Substitutions in a minibinder against a Heteroconchia rhodanese domain-containing protein

The target is a rhodanese domain-containing protein from Heteroconchia, and the sequence used may be just one domain of it. The site is a largely hydrophobic helix near its N-terminus, together with neighboring loops and short helical stretches.

Target sequence: MQLFSYGRGKRGIGETGSLWYWLAIAGIAVQFPSVKCISTEKFAEMFGGPSKQSDVIILDTRPEEEYKVSHIPGAIHVDFEGDAFQIIESVPQLKTPDQVDTVVCYCFIGYRSSVVAEKLVKVFSKTDTSGPVRPTVVNLEGSLFKWANERRPLVDAENQPTIYAHPYNAVFGKLLDKDLRRYGKL

The starting binder has 63 residues in three helices: MTIDELIKKIAERLEELREKNDKIFKMFIRKIFFELQFIKDEDELYDFLLEMLNEIERELKKQ

Predicted complex (target, then binder):
Amino acid sequence: MQLFSYGRGKRGIGETGSLWYWLAIAGIAVQFPSVKCISTEKFAEMFGGPSKQSDVIILDTRPEEEYKVSHIPGAIHVDFEGDAFQIIESVPQLKTPDQVDTVVCYCFIGYRSSVVAEKLVKVFSKTDTSGPVRPTVVNLEGSLFKWANERRPLVDAENQPTIYAHPYNAVFGKLLDKDLRRYGKL
Amino acid sequence: MTIDELIKKIAERLEELREKNDKIFKMFIRKIFFELQFIKDEDELYDFLLEMLNEIERELKKQ
């Protein structure tokens, strides 16, 4: 409900960009109702506390070439087309899911990351005891573009800080601030 | 009409449709969300958005 008024015509991406995020949020809610979202603000709070060693796993569901340009620090690249078994095999921490608090998935608009999140939710709900499903699996609202536009931390393939992100293509790259767009290695 | 104007109109019509027929609103949301990932250039985007706007407006008239 409050998502329909999100980002109307003010800061960062303008009115049109805010409407694109509205469509993505609505699409996730409608197509993937079992997948919850987390805001970039809330995720940054989990990410950055000096007193907290994170039990958070971050999954980058974009193609590898986009990941190599930059990704959220600590993010693990996964193949969104893999089944849940293949994804879990590529992320050893997910083999003991009761030791993980949160899994955060992202891509560029949220579709592929929701596919991954839904697969993981289904697996983790089957192994649950009588308690709440653990880990919590969430999709990053606004995905990488919103994160980058807010100037939040990114690293390149050498784990060095960068402001740049892969824009996906010329059409949707307009959701990423012009000065941040990078298609490949420098 | 620009792509920005198309997007704004689609959002307005989808809000109106949601109030009148939530099932059909969800159908359009799913279609748009799925198809957008395959759009490669602005001409494709324009044609797709125009088609969606026309379909949404046609459905609104049935309500």
């Amino acid at each position: 409900m409050q998502l329909f008024s999100y980002g109307r015509g003010k800061r960062g991406i303008g009115e049109t960009g805010s409407l694109w995020y509205w469509l993505a949020i609505a699409g996730i809610a409608v197509q993937f109702p079992s997948v919850k979202c987390i805001s970039t603000e809330k995720f940054a709070e989990m990410f950055g506390g000096p007193s907290k060693q994170s039990d958070v796993i971050i999954l980058d569901t974009r193609p590898e070439e986009e990941y190599k340009v930059s990704h959220i620090p600590g993010a693990i690249h996964v193949d969104f087309e893999g089944d849940a078994f293949q994804i879990i095999e590529s992320v050893p921490q997910l083999k003991t899911p009761d030791q993980v608090d949160t899994v955060v998935c992202y891509c560029f608009i949220g579709y592929r990351s929701s596919v991954v999140a839904e697969k993981l939710v289904k697996v983790f709900s089957k192994t649950d005891t009588s308690g709440p499903v653990r880990p919590t699996v969430v999709n990053l609202e606004g995905s990488l573009f919103k994160w980058a536009n807010e100037r939040r931390p990114l690293v390149d393939a050498e784990n060095q800080p960068t402001i740049y992100a892969h824009p996906y293509n010329a059409v949707f790259g307009k959701l990423l601030d012009k000065d941040l767009r990078r298609y490949g290695k420098l | 009409m620009t792509i920005d104007e198309l997007i704004k109109k689609i959002a307005e019509r989808l809000e109106e449709l949601r109030e009148k027929n939530d099932k059909i609103f969800k159908m359009f949301i799913r279609k748009i969300f799925f198809e957008l990932q395959f759009i490669k250039d602005e001409d494709e985007l324009y044609d797709f958005l125009l088609e969606m706007l026309n379909e949404i407006e046609r459905e609104l008239k049935k309500q």

All structures and binding outcomes here are computed predictions, with no measured affinities behind them. Each mutant is built on and compared with the reference, meaning the best design so far.

The first mutant combines I3->A and K20->L in helix 1 with F34->N in helix 2. Of these, only F34 has a steady contact, against target Y111. Computed binding is essentially unchanged, and the starting design remains the reference. N34 hydrogen-bonds to target Q31, which may compensate for the lost aromatic packing.

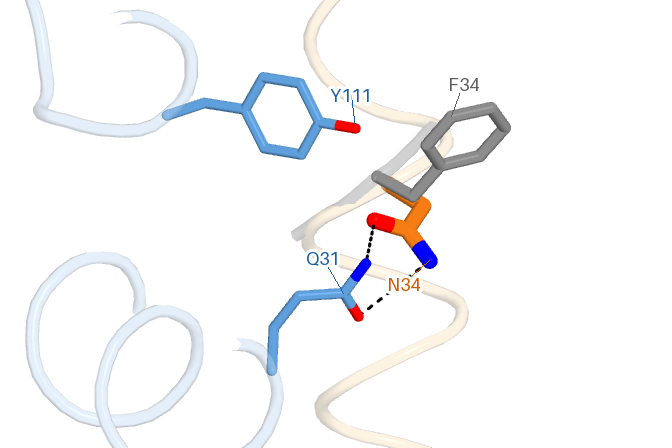
F34->N with target Q31 and Y111, showing the old side chain in gray, the new one in orange and target residues in blue. The close-ups each come from a single predicted structure, whose polar contacts are dashed; the description keeps to bonds found in a majority of the models.

Next come I7->M, E15->W and K40->L. Binder I7 rests on target L19 and W20, while binder E15 grazes target F4 and loop residue K40 grazes target N169 and V171. The prediction is a tie. M7 and L40 keep their old partners, and W15 packs against target L3 and F4 to no evident net benefit.

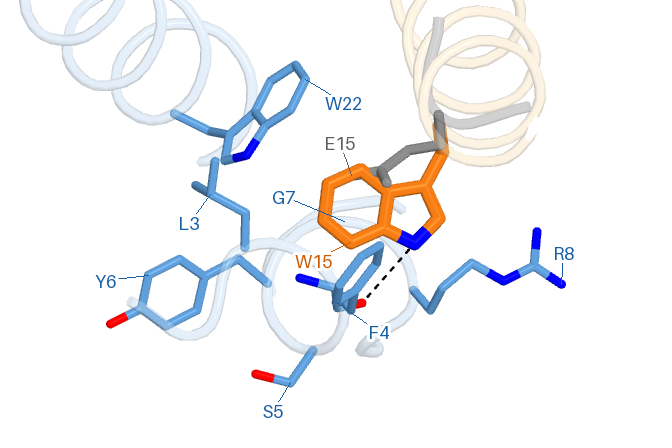
E15->W beside target L3, F4 and W22.

F34->H changes the ring lying against target Y111, and L49->K changes a helix 3 residue with no persistent target contact. Predicted affinity decreases sharply. No reliable bound arrangement emerges, so contacts cannot explain it. A charge at binder position 49 might disturb the packing of the helices.

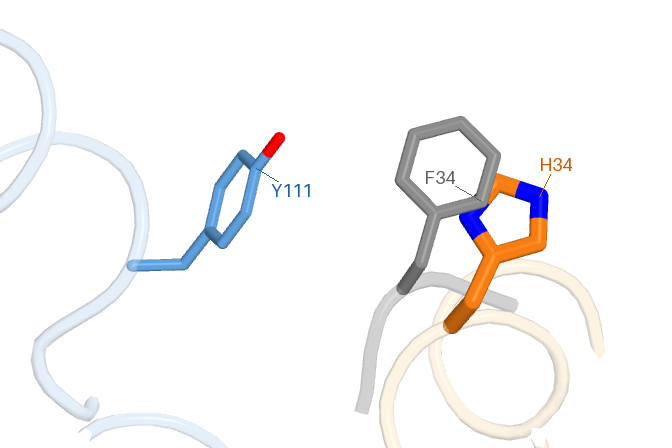
F34->H beside target Y111.

R30->F, F33->H and F34->Y all fall in helix 2. R30 touches target V30 and Q31, F34 touches target Y111, and F33 sits among target A24, G27, I28, F32 and Y111. This mutant comes out far behind in the prediction, and its placement on the target is uncertain. Polar histidine in that greasy pocket is a plausible cause, though the other substitutions could contribute.

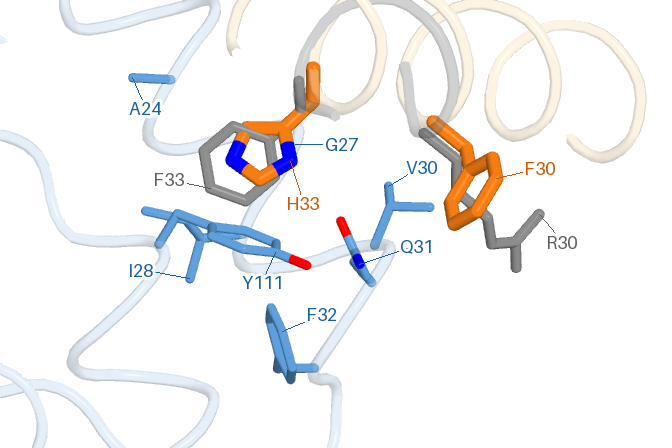
F33->H and R30->F with target G27, I28, V30, Q31, F32 and Y111.

The next pair is E15->L, at the residue skimming target F4, and L36->I, at a helix 2 residue between target W20 and F172. Computed binding goes up, and this becomes the reference. L15 packs on target L3, while I36 keeps both aromatic partners and adds target I109. Either swapping a charge for a nonpolar group or the branched shape of isoleucine could be responsible.

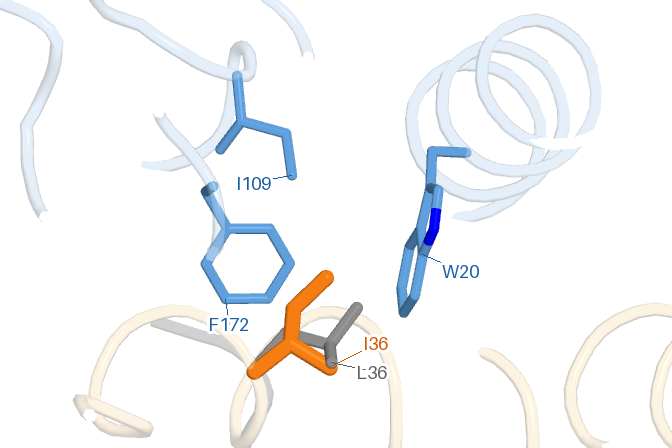
L36->I among target W20, I109 and F172.

I32->M alters a binder residue just brushing target L23, and F33->Y adds a hydroxyl to the ring in the pocket by target I28 and Y111. The mutant is predicted to bind much more weakly. M32 packs on target L23, and Y33 hydrogen-bonds to the backbone of target I109 and Y111. However, Y33 loses target F32 and binder I36 loses target I109, suggesting that the hydroxyl is accommodated at the expense of packing.

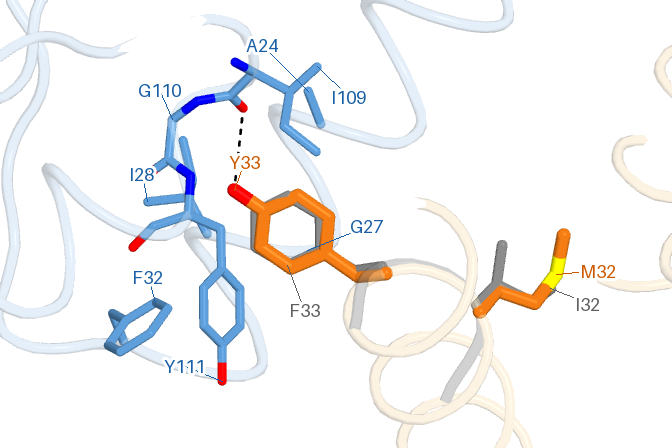
F33->Y and I32->M with target I28, F32, I109 and Y111.

I7->W and I36->W enlarge two binder residues that touch target W20, the first also meeting target L19 and the second target I109 and F172. Predicted affinity holds steady, so neither is kept. W7 trades target L19 for L23, and W36 adds target L23 and A24. There seems to be room for bulk here, but no net reward.

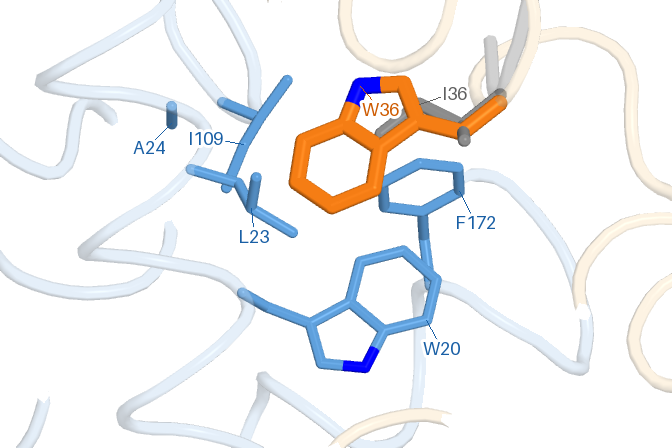
I36->W among target W20, L23, A24, I109 and F172.

L14->P acts alone, at a helix 1 residue now in only faint contact with target L23. Computed binding goes down steeply. P14 makes no lasting target contact, but the likelier problem is structural, since proline lacks the backbone NH that a helix needs.

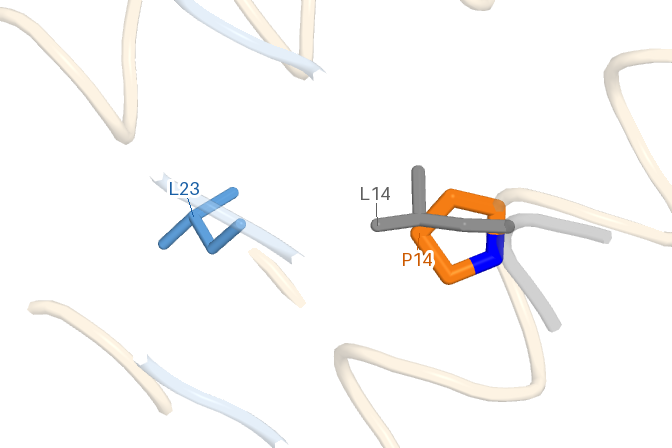
L14->P near target L23.

Then come K8->R, F25->Y and Q37->I. Binder K8 lies on target L19, F25 grazes target W22, and Q37 packs on target Y111 with a backbone hydrogen bond to target Y168. The mutant comes out behind in the prediction. R8 and Y25 change little, while I37 keeps that bond and adds target F108 and F172. Binder I36 loses target I109, though, and binder I39 loses its backbone hydrogen bond to target N169, which may outweigh the added packing.

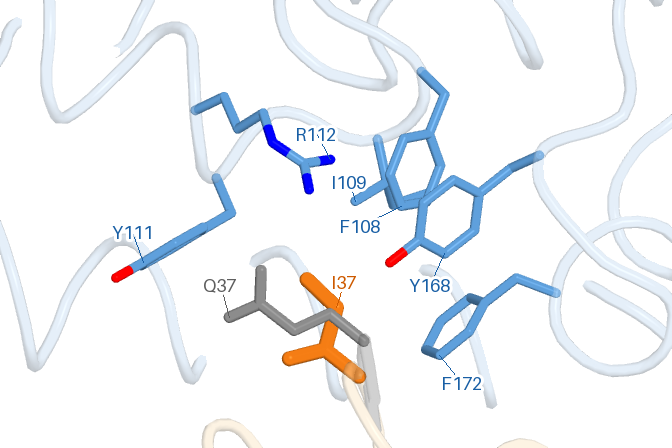
Q37->I with target F108, Y111, Y168 and F172.

I3->A, I7->L and A11->I all lie in helix 1. I3 has no steady target partner, I7 touches target L19 and W20, and A11 touches target L3. Predicted affinity increases, and all three carry forward. A3 still has no partner and L7 keeps the old ones, but I11 now reaches target L19 and W22. Better filling against the target helix is a reasonable explanation, although no mutant isolates it.

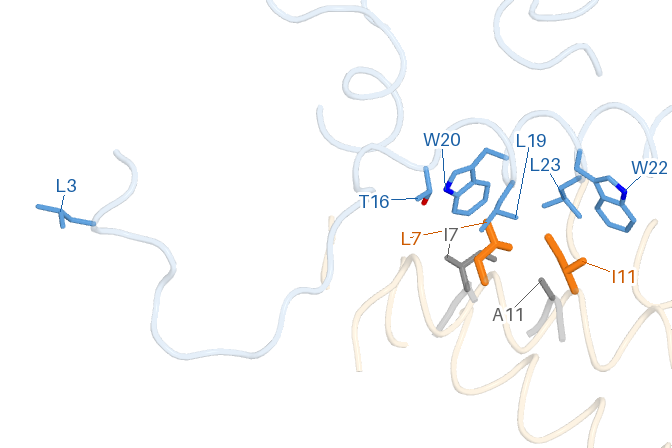
I7->L and A11->I with target L3, L19, W20 and W22.

E42->G removes the helix 3 side chain that forms a salt bridge with target K174. Computed binding stays level, and the reference stands. G42 only skims target V171, while binder K8 gains a salt bridge with target E15 and packing on target L19. The original bridge is apparently dispensable, or else offset by these gains.

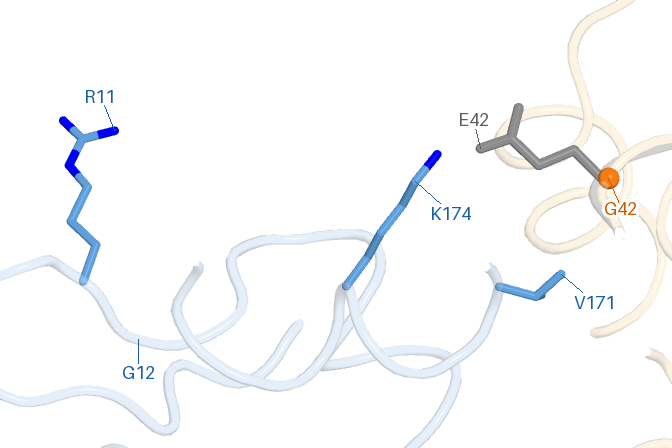
E42->G with target V171 and K174.

D4->F, L7->I and F34->N follow. Binder D4 packs on and hydrogen-bonds to target T16, L7 lies on target L19 and W20, and F34 meets target Y111. This combination is predicted to bind more weakly. F4 packs on target E15, T16 and L19 without the hydrogen bond, I7 keeps the same partners, and N34 bonds to target Q31. Binder I32 and L45 also lose target L23 and V171, respectively. Since N34 was tolerated earlier, the helix 1 changes are the likelier cause.

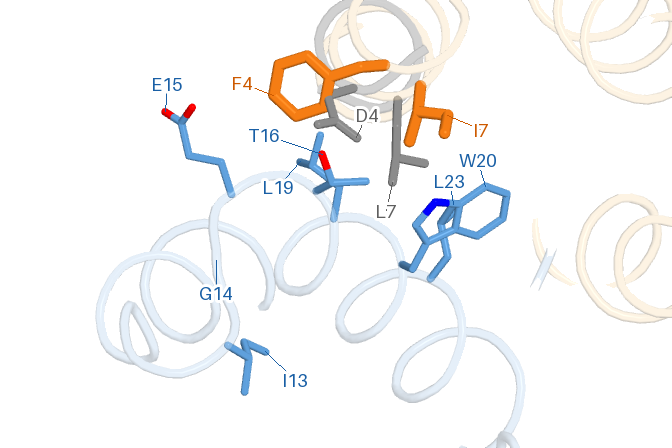
D4->F and L7->I with target E15, T16, L19 and W20.

D41->S changes a residue in the loop before helix 3 that lightly touches target V171. The mutant comes out ahead in the prediction and becomes the reference. S41 is just as marginal a contact, and the gains appear elsewhere: binder T2 packs on target G9, binder A3 forms a backbone-to-backbone hydrogen bond with target K10, and binder D4 bonds to the backbone of target E15. The effect seems indirect, and the local contacts do not explain it.

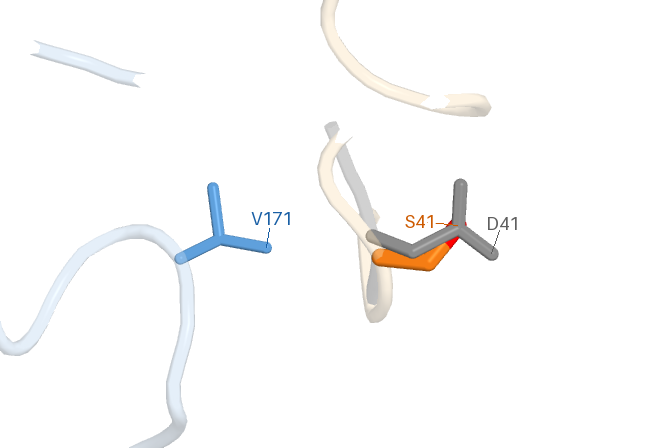
D41->S beside target V171.

F33->V shrinks the binder's pocket residue, and I39->E changes the loop residue whose backbone bonds to target N169. Predicted affinity decreases greatly. The binder shifts, V33 loses target A24, I28 and F32, E39 has no steady partner, and binder T2 and A3 let go of target G9 and K10. Valine is probably too short for the pocket, though the new charge may also matter.

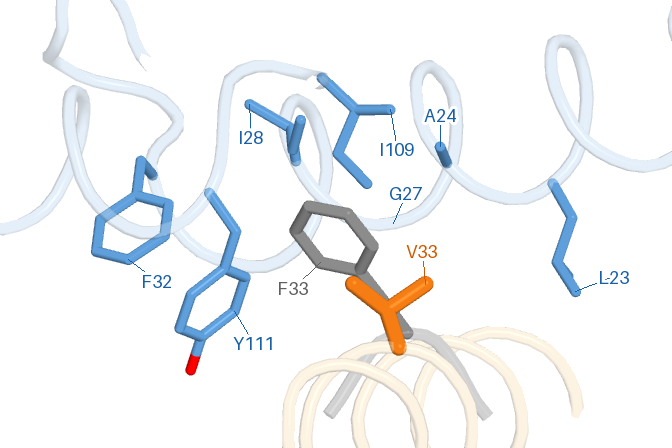
F33->V with target A24, G27, I28, F32 and Y111.

Q37->I, at the residue against target Y111 and Y168, is now paired with D43->E, at a helix 3 residue salt-bridged to target R11. Computed binding goes down. I37 keeps both partners, but the longer E43 loses the bridge, and binder F33 loses target F32. Either substitution could be the cause.

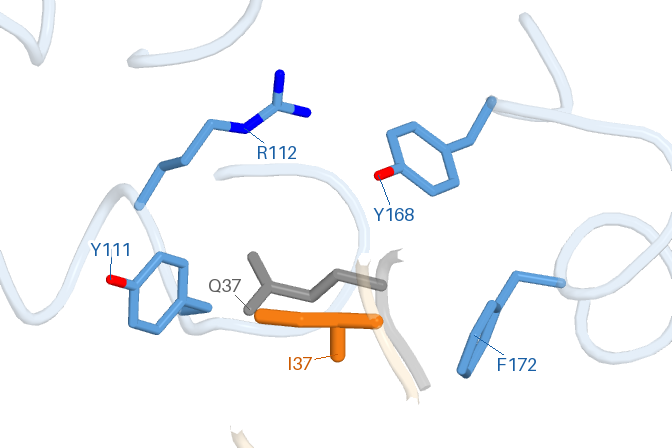
Q37->I with target Y111, R112, Y168 and F172.

In T2->M, F34->Y and I36->F, the old residues touch target G9 and K10, target Y111, and target W20 and F172, respectively. The prediction puts this mutant behind. Y34 and F36 keep their partners, with F36 adding target L23, but M2 and binder A3 both detach from the target loop spanning G9 to G12. That loss seems a better explanation than bulk at position 36, where tryptophan was tolerated.

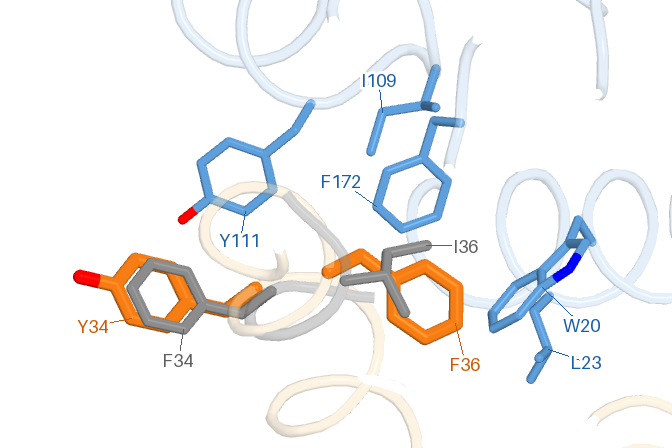
I36->F and F34->Y with target W20, L23, Y111 and F172.

The best design overall carries I3->A, I7->L, A11->I, E15->L, L36->I and D41->S. It is predicted to bind far more tightly than the starting design, with a confidently modelled interface.

Final sequence: MTADELLKKIIERLLELREKNDKIFKMFIRKIFFEIQFIKSEDELYDFLLEMLNEIERELKKQ

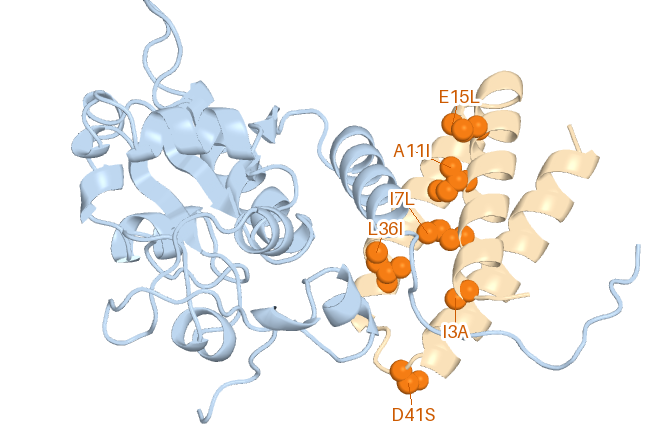
The final complex, with the target in pale blue, the binder in pale orange and side chains that differ from the start as orange spheres.

The predictions favor phenylalanine at binder position 33, in the pocket lined by target A24, G27, I28, F32 and Y111. Every mutant with a smaller or more polar residue there falls far behind, though each carries other substitutions too. Around it, they favor aliphatic side chains at binder positions 7, 11, 15, 29 and 36, covering target L19, W20, W22, V30 and F172. Larger aromatics at positions 7, 15 and 36 bring no evident gain.

At the edges, the favored design has small residues at binder positions 2 and 3 against the target's glycine-rich loop, D4 bonding to target T16, and serine at position 41. It also retains Q37 and I39, with their backbone bonds to target Y168 and N169, and D43 opposite target R11. The predictions argue against proline within helix 1 and, less directly, against isoleucine at binder position 37 or a charge at position 49, whose leucine ends up against target W20.